Interviewer: What is the target, and where does the binder sit?

Designer: It is a TfoX N-terminal domain-containing protein from Arthrobacter, possibly just one domain of it. The binder, a nanobody, is modeled against a helical surface.

Interviewer: The target sequence is: MQSDPAQETLAQRIRQNLSSHPDVREKNMFGGVAFMVDGHLAVSAGRDGDLLVCVDPAHYQDLLIAGGQPAVMGAGRPMGEGWMNVPMDIIADGEALDWWISVGRTSRGG

The starting nanobody, numbered sequentially rather than by an antibody scheme, is: QVQLVESGGGLVQPGRSLRLSCAASGYTISYDIMAWYRQAPGKQRELVASINSNGARPYADSVKGRFTISRDNGKNTVYLQMNSLKPEDTAVYYCNVFNKNYWGQGTQVTVSS

Predicted structure:
């Protein structure tokens, strides 16, 4: 697997953010670097440097207002309201990235 | 029983300040994202401010620079300092544990001359 520079940079930032968390595992999945936290997929570094975030559907509309976008799979298929894409230019800000990672981390029981 | 209780609302003149508090019981909020929402009559609820466990605090554009969210984990409490209040800030303000669907009953803030 050959890394896209934007994806690898984002993956390194996520890895550093989660470095003190006791139960984090990485998986390479269809072009993304997924971060499993406490046994669930919390976030993934997308090939183009966007962040994929697992979210609680009850907050989906609020997360759209906060800068999230509907997430899609290959061929443009929607992933549903349990997932959110956050553009690279939003998470270029370290505070924003930290916040969005915590959204993913806390979206499931843990 | 998880309970969030908002307080500190009231009627104030434009330009004044209020400090809202949200005290949690039955649940330790230290590791969660805490959020303040508001809902004005006839409008949709809007996310005003939030704070995660590391202190990241995004704000809605309409309140940035005027409102400050903070937390005191020792008191299991979240605050919203609201400065330079405007009539447009009039709403019921709700505290929420983000991603856990725990909500307070709200506190009314009315900004009017």
């Amino acid at each position: 697997m050959q890394s896209d520079p934007a994806q690898e940079t984002l993956a390194q930032r996520i890895r550093q953010n989660l470095s003190s968390h006791p139960d984090v595992r990485e998986k390479n999945m269809f072009g993304g670097v997924a971060f499993m936290v406490d046994g669930h997929l919390a976030v993934s570094a997308g090939r183009d440097g966007d962040l994929l975030v697992c979210v609680d559907p009850a907050h989906y509309q609020d997360l759209l207002i906060a800068g999230g976008q509907p997430a899609v799979m290959g061929a443009g298929r929607p992933m549903g309201e349990g997932w959110m894409n956050v553009p690279m230019d939003i998470i270029a800000d370290g505070e924003a990235l930290d916040w969005w990672i915590s959204v993913g981390r806390t979206s499931r029981g843990g | 029983q998880v309970q969030l209780v908002e307080s500190g609302g009231g009627l104030v003149q434009p330009g004044r300040s209020l400090r809202l508090s949200c005290a949690a019981s039955g649940y330790t909020i230290s590791y969660d994202i805490m959020a303040w929402y508001r809902q004005a009559p006839g409008k949709q609820r809007e996310l005003v401010a939030s704070i995660n466990s590391n202190g990241a605090r995004p704000y809605a554009d309409s309140v940035k620079g005027r409102f400050t969210i903070s937390r005191d984990n020792g008191k299991n409490t979240v605050y919203l300092q609201m400065n330079s209040l405007k009539p447009e800030d009039t709403a019921v303000y709700y505290c929420n544990v983000f991603n856990k669907n725990y909500w307070g009953q709200g506190t009314q803030v009315t900004v009017s001359s």

How firm is the evidence?

Designer: All structures and binding effects here are computed, with none tested by experiment. Each mutant is compared with the working design, the best so far.

Interviewer: What does N99Y do in the nanobody's CDR3?

Designer: It brings a large predicted loss. N99 hydrogen-bonds to the target's T106 and V103 backbone, and its own backbone bonds to target H59. Tyrosine yields no reliable pose, perhaps because its ring cannot fit this polar spot.

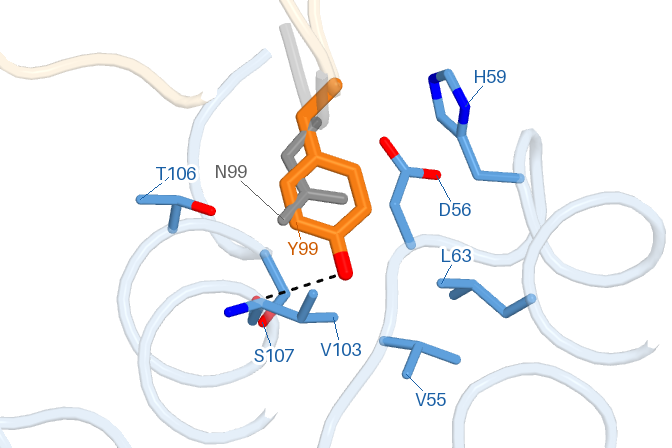
N99Y near target H59, V103 and T106, with the old side chain gray, the new orange and target residues blue. Each close-up shows one of several predicted models, with close polar atoms joined by dashes; the text follows the consensus of the predictions, so the two can differ.

Interviewer: And A56T, in CDR2?

Designer: That ranks lower. Alanine lies against the target's E95 and W99. Threonine adds a hydrogen bond to target D98 but leaves W99, and the binder's S50, N52 and N54 each give up a contact. The branched side chain may unsettle the loop.

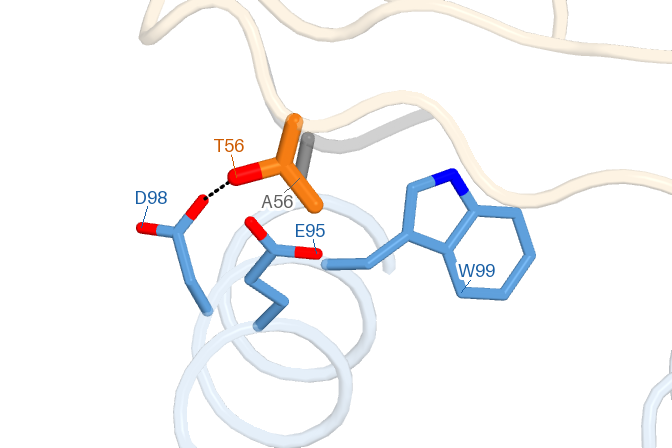
A56T beside target E95, D98 and W99.

Interviewer: What about F98L, in CDR3?

Designer: The prediction is a loss. Phenylalanine rests on target H59, L63 and V103. Leucine keeps H59 and reaches target W99 but leaves the other two, while binder Y37 loses its bond to H59. The broader ring probably covers this patch better.

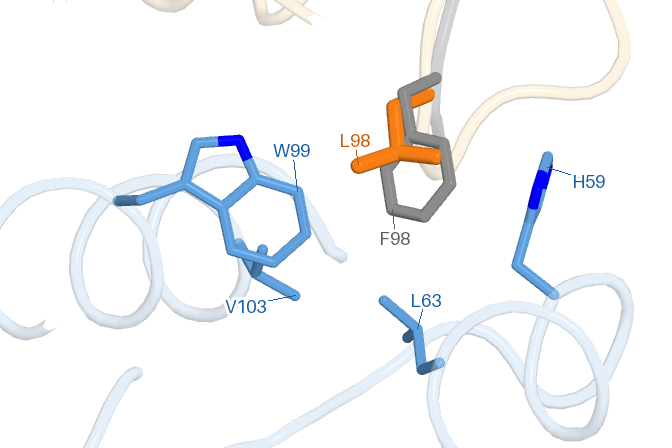
F98L among target H59, L63, W99 and V103.

Interviewer: How does N99L fare?

Designer: It ranks far lower, with no dependable pose. Leucine is near asparagine's size but cannot make side-chain hydrogen bonds, suggesting that polarity matters beside target T106.

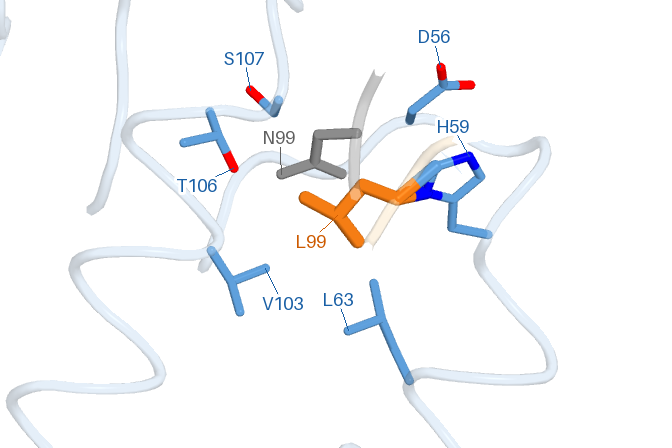
N99L near target H59, V103 and T106.

Interviewer: In CDR1, what comes of I33Y?

Designer: A large predicted loss. Isoleucine nestles against target S102 and V103, whereas the tyrosine mutant cannot be placed with confidence. The ring may crowd the helix.

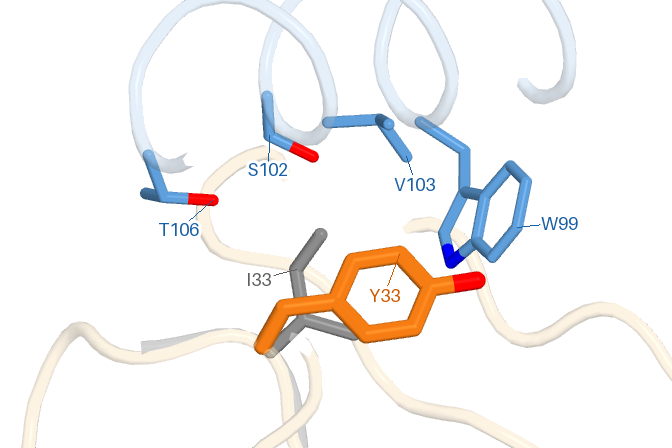
I33Y laid onto the earlier design's pose, near target S102 and V103.

Interviewer: And I33F+S50R?

Designer: The pair ranks much lower, and its pose is uncertain. It replaces both that isoleucine and a CDR2 serine that hydrogen-bonds to target W99. Both newcomers are bulkier, but neither can be blamed separately.

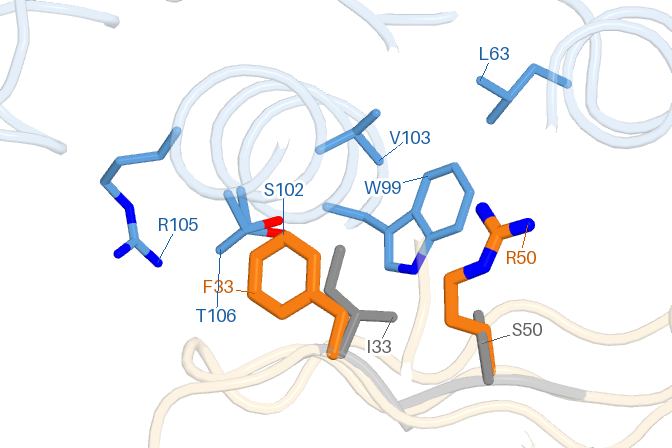
I33F+S50R laid onto the earlier design's pose, near target W99, S102 and V103.

Interviewer: What happens with I33V?

Designer: The predicted loss is large, again without a trustworthy pose. Valine is only one carbon smaller, so crowding cannot explain every result here. Target S102 and V103 seem to need isoleucine's particular shape.

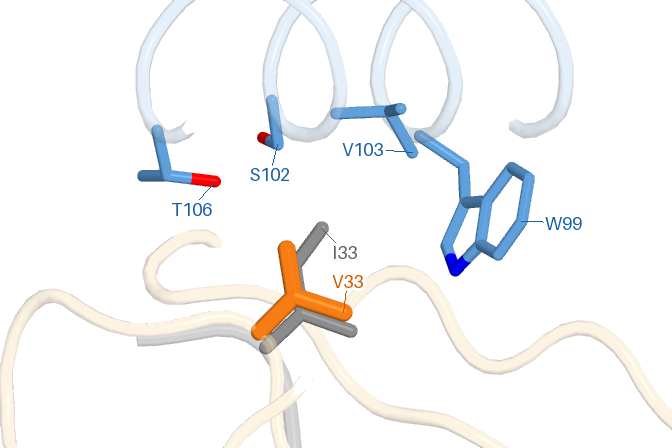
I33V beside target S102 and V103.

Interviewer: How about P58H+N99D?

Designer: This is a predicted gain and becomes the working design. In CDR2, histidine keeps proline's contact with target W99 and adds a hydrogen bond to the target's A66 backbone. Aspartate still touches target T106 but gives up asparagine's hydrogen bonds. Elsewhere, binder R57 gains a salt bridge with target E95, while binder Y37 loses its bond to target H59. The credit cannot be divided between the substitutions.

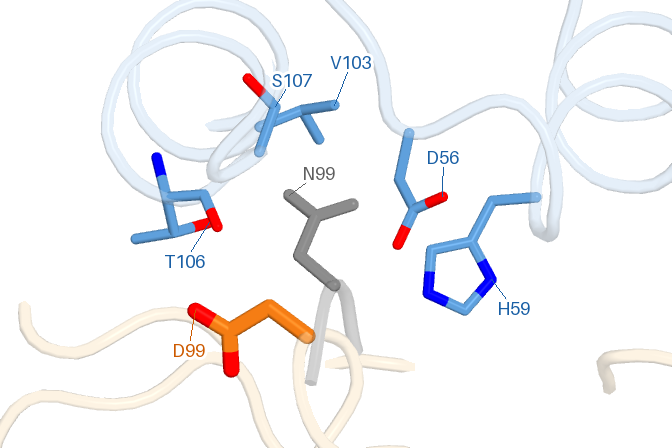
N99D, from the paired mutant, near target H59, V103 and T106.

Interviewer: What does R57N do in CDR2?

Designer: It ranks lower. The backbone hydrogen bond to target E95 survives, but neutral asparagine cannot keep the salt bridge, which likely accounts for the drop.

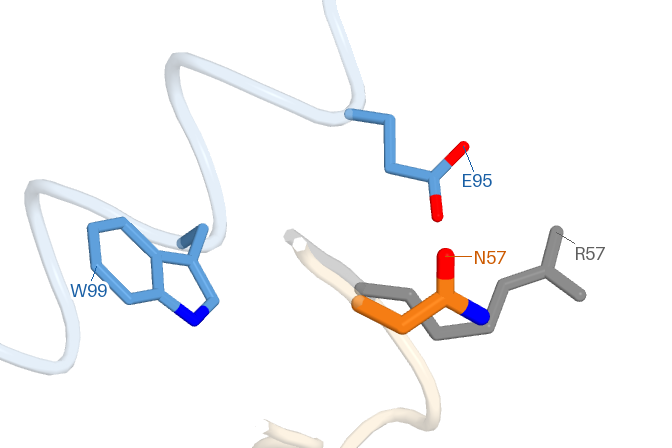
R57N beside target E95 and W99.

Interviewer: And F98L+D99K?

Designer: Together they give a large predicted loss and no credible pose. The ring on target H59 goes, and the short acid by target T106 becomes a long base. Leucine alone lowered the earlier design's rank, so lysine's share is unclear.

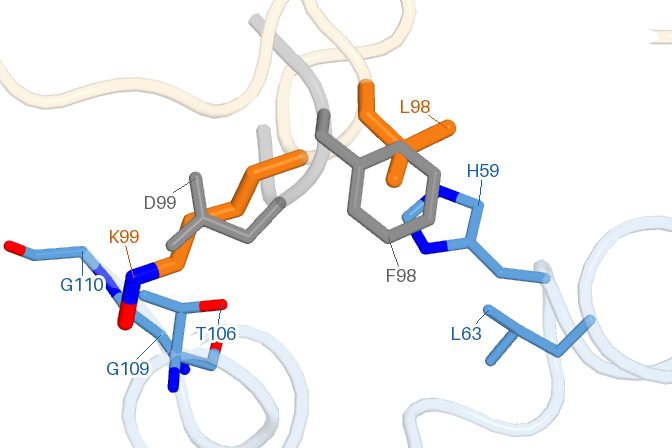
F98L+D99K near target H59, L63 and T106.

Interviewer: Where does S50Y land?

Designer: Far lower in rank. Serine hydrogen-bonds to target W99, while tyrosine leaves the pose unresolved. As with the arginine tried here, there may be too little room.

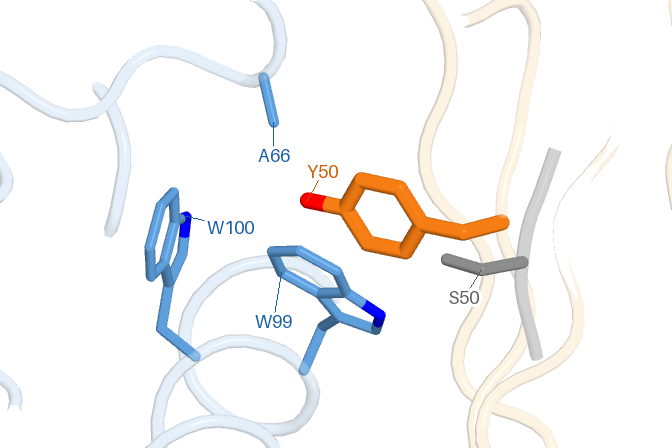
S50Y near target A66, W99 and W100.

Interviewer: What about K100R, in CDR3?

Designer: It ranks higher and is carried forward. Both residues are positively charged and neither touches the target consistently, so the contacts do not explain the gain.

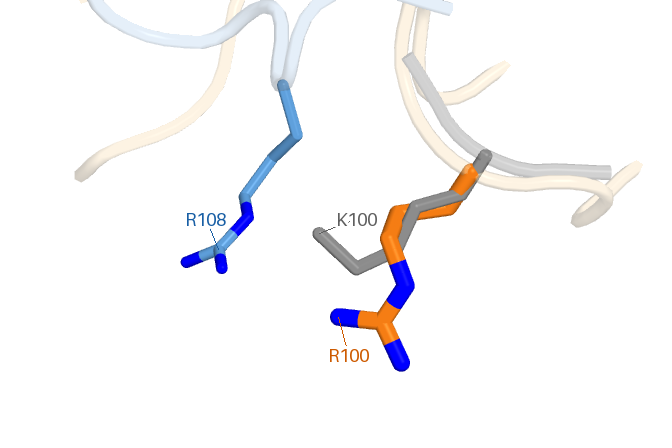
K100R with target R108.

Interviewer: And N54D+D99A?

Designer: A large loss is predicted. In CDR2, N54 hydrogen-bonds to target D98, whereas aspartate makes no lasting contact, plausibly because the acids repel. Binder D99 bonds to target T106 in the current model, though it lies near the like-charged target D56. Alanine removes that charge but merely touches T106. Either substitution could be responsible.

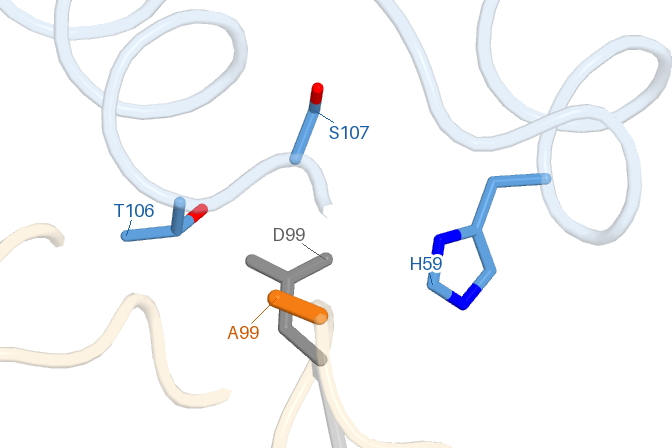
D99A, from the paired mutant, near target H59, T106 and S107.

Interviewer: What follows from A56P?

Designer: The mutant ranks much lower and has no convincing pose. Alanine fits against target E95, D98 and W99, and proline's constrained backbone may distort that stretch of CDR2.

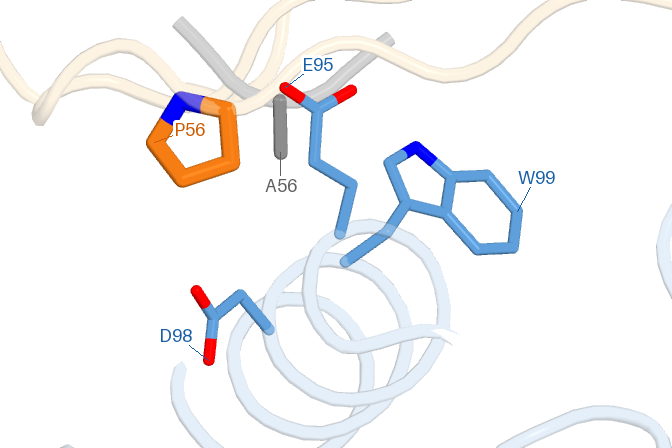
A56P beside target E95, D98 and W99.

Interviewer: How does H58V compare?

Designer: It brings a predicted gain and joins the working design. Valine drops histidine's contacts with target A66, hydrogen bond included, but stays on target W99. Binder N52 now also leans on W99, and binder D99 is no longer close to target D56. A compact hydrophobic group may let the loop settle better around the tryptophan.

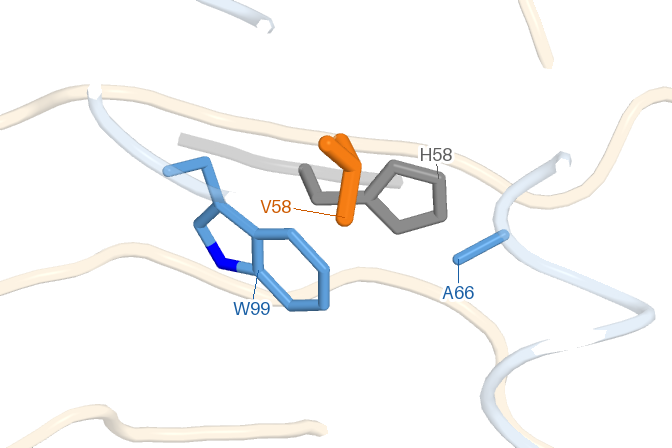
H58V beside target A66 and W99.

Interviewer: And N54Y?

Designer: That ranks lower. Asparagine's hydrogen bond to target D98 disappears, and tyrosine only grazes target D98 and R105. A short hydrogen-bond donor seems better suited to the acid.

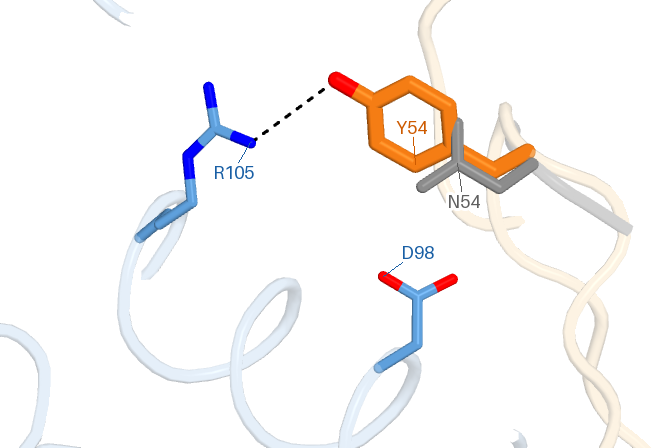
N54Y near target D98 and R105.

Interviewer: What does F98L do in this background?

Designer: It gives a predicted loss. Leucine retains the contact and backbone bond with target H59 but no longer reaches target L63, and binder N52 loses a bond to target D98. Again, the ring appears to span the patch better.

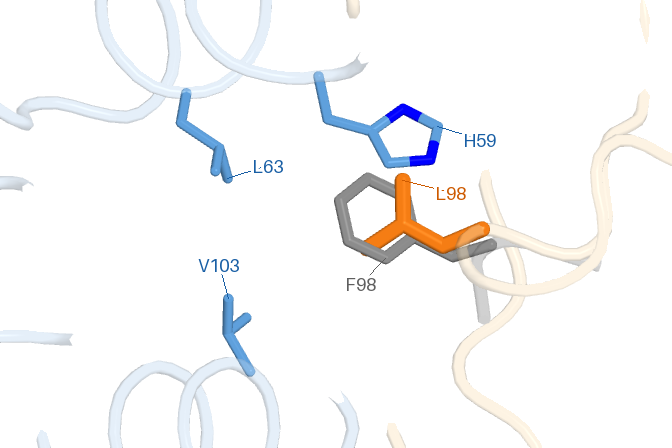
F98L among target H59, L63 and V103.

Interviewer: Which design comes out best overall?

Designer: The one carrying P58V+N99D+K100R relative to the start. It ranks far higher than the starting nanobody, with a confidently modeled interface. Its sequence is: QVQLVESGGGLVQPGRSLRLSCAASGYTISYDIMAWYRQAPGKQRELVASINSNGARVYADSVKGRFTISRDNGKNTVYLQMNSLKPEDTAVYYCNVFDRNYWGQGTQVTVSS

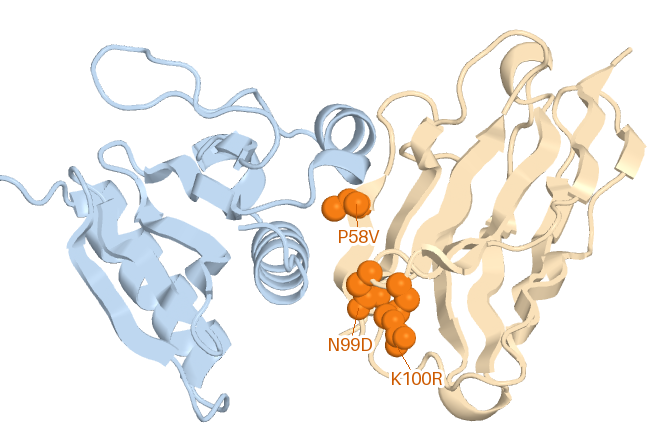
The final complex, with the target pale blue, the binder pale orange and side chains changed from the start as orange spheres.

Interviewer: So what does this target want from a binder?

Designer: The predictions favor a close-fitting CDR2 around target W99, with small S50 and A56 and hydrophobic V58. Beside them, the binder's N52 and N54 supply hydrogen bonds to target D98, and R57 supplies a positive charge for target E95.

They also favor the binder's isoleucine at 33 against target S102 and V103, phenylalanine at 98 over target H59 and L63, and a short polar residue at 99 beside target T106. Framework Y37 and L47 meet target D62, though neither is varied here. Arginine is preferred at binder position 100, for no evident interface reason.

In the binder, the predictions argue against bulk at 50, threonine or proline at 56, resizing 33, leucine at 98, tyrosine or leucine at 99, and losing either the donor at 54 or the charge at 57. An extra hydrogen bond does not by itself earn a higher rank, and the fit of the surrounding loop seems to matter more.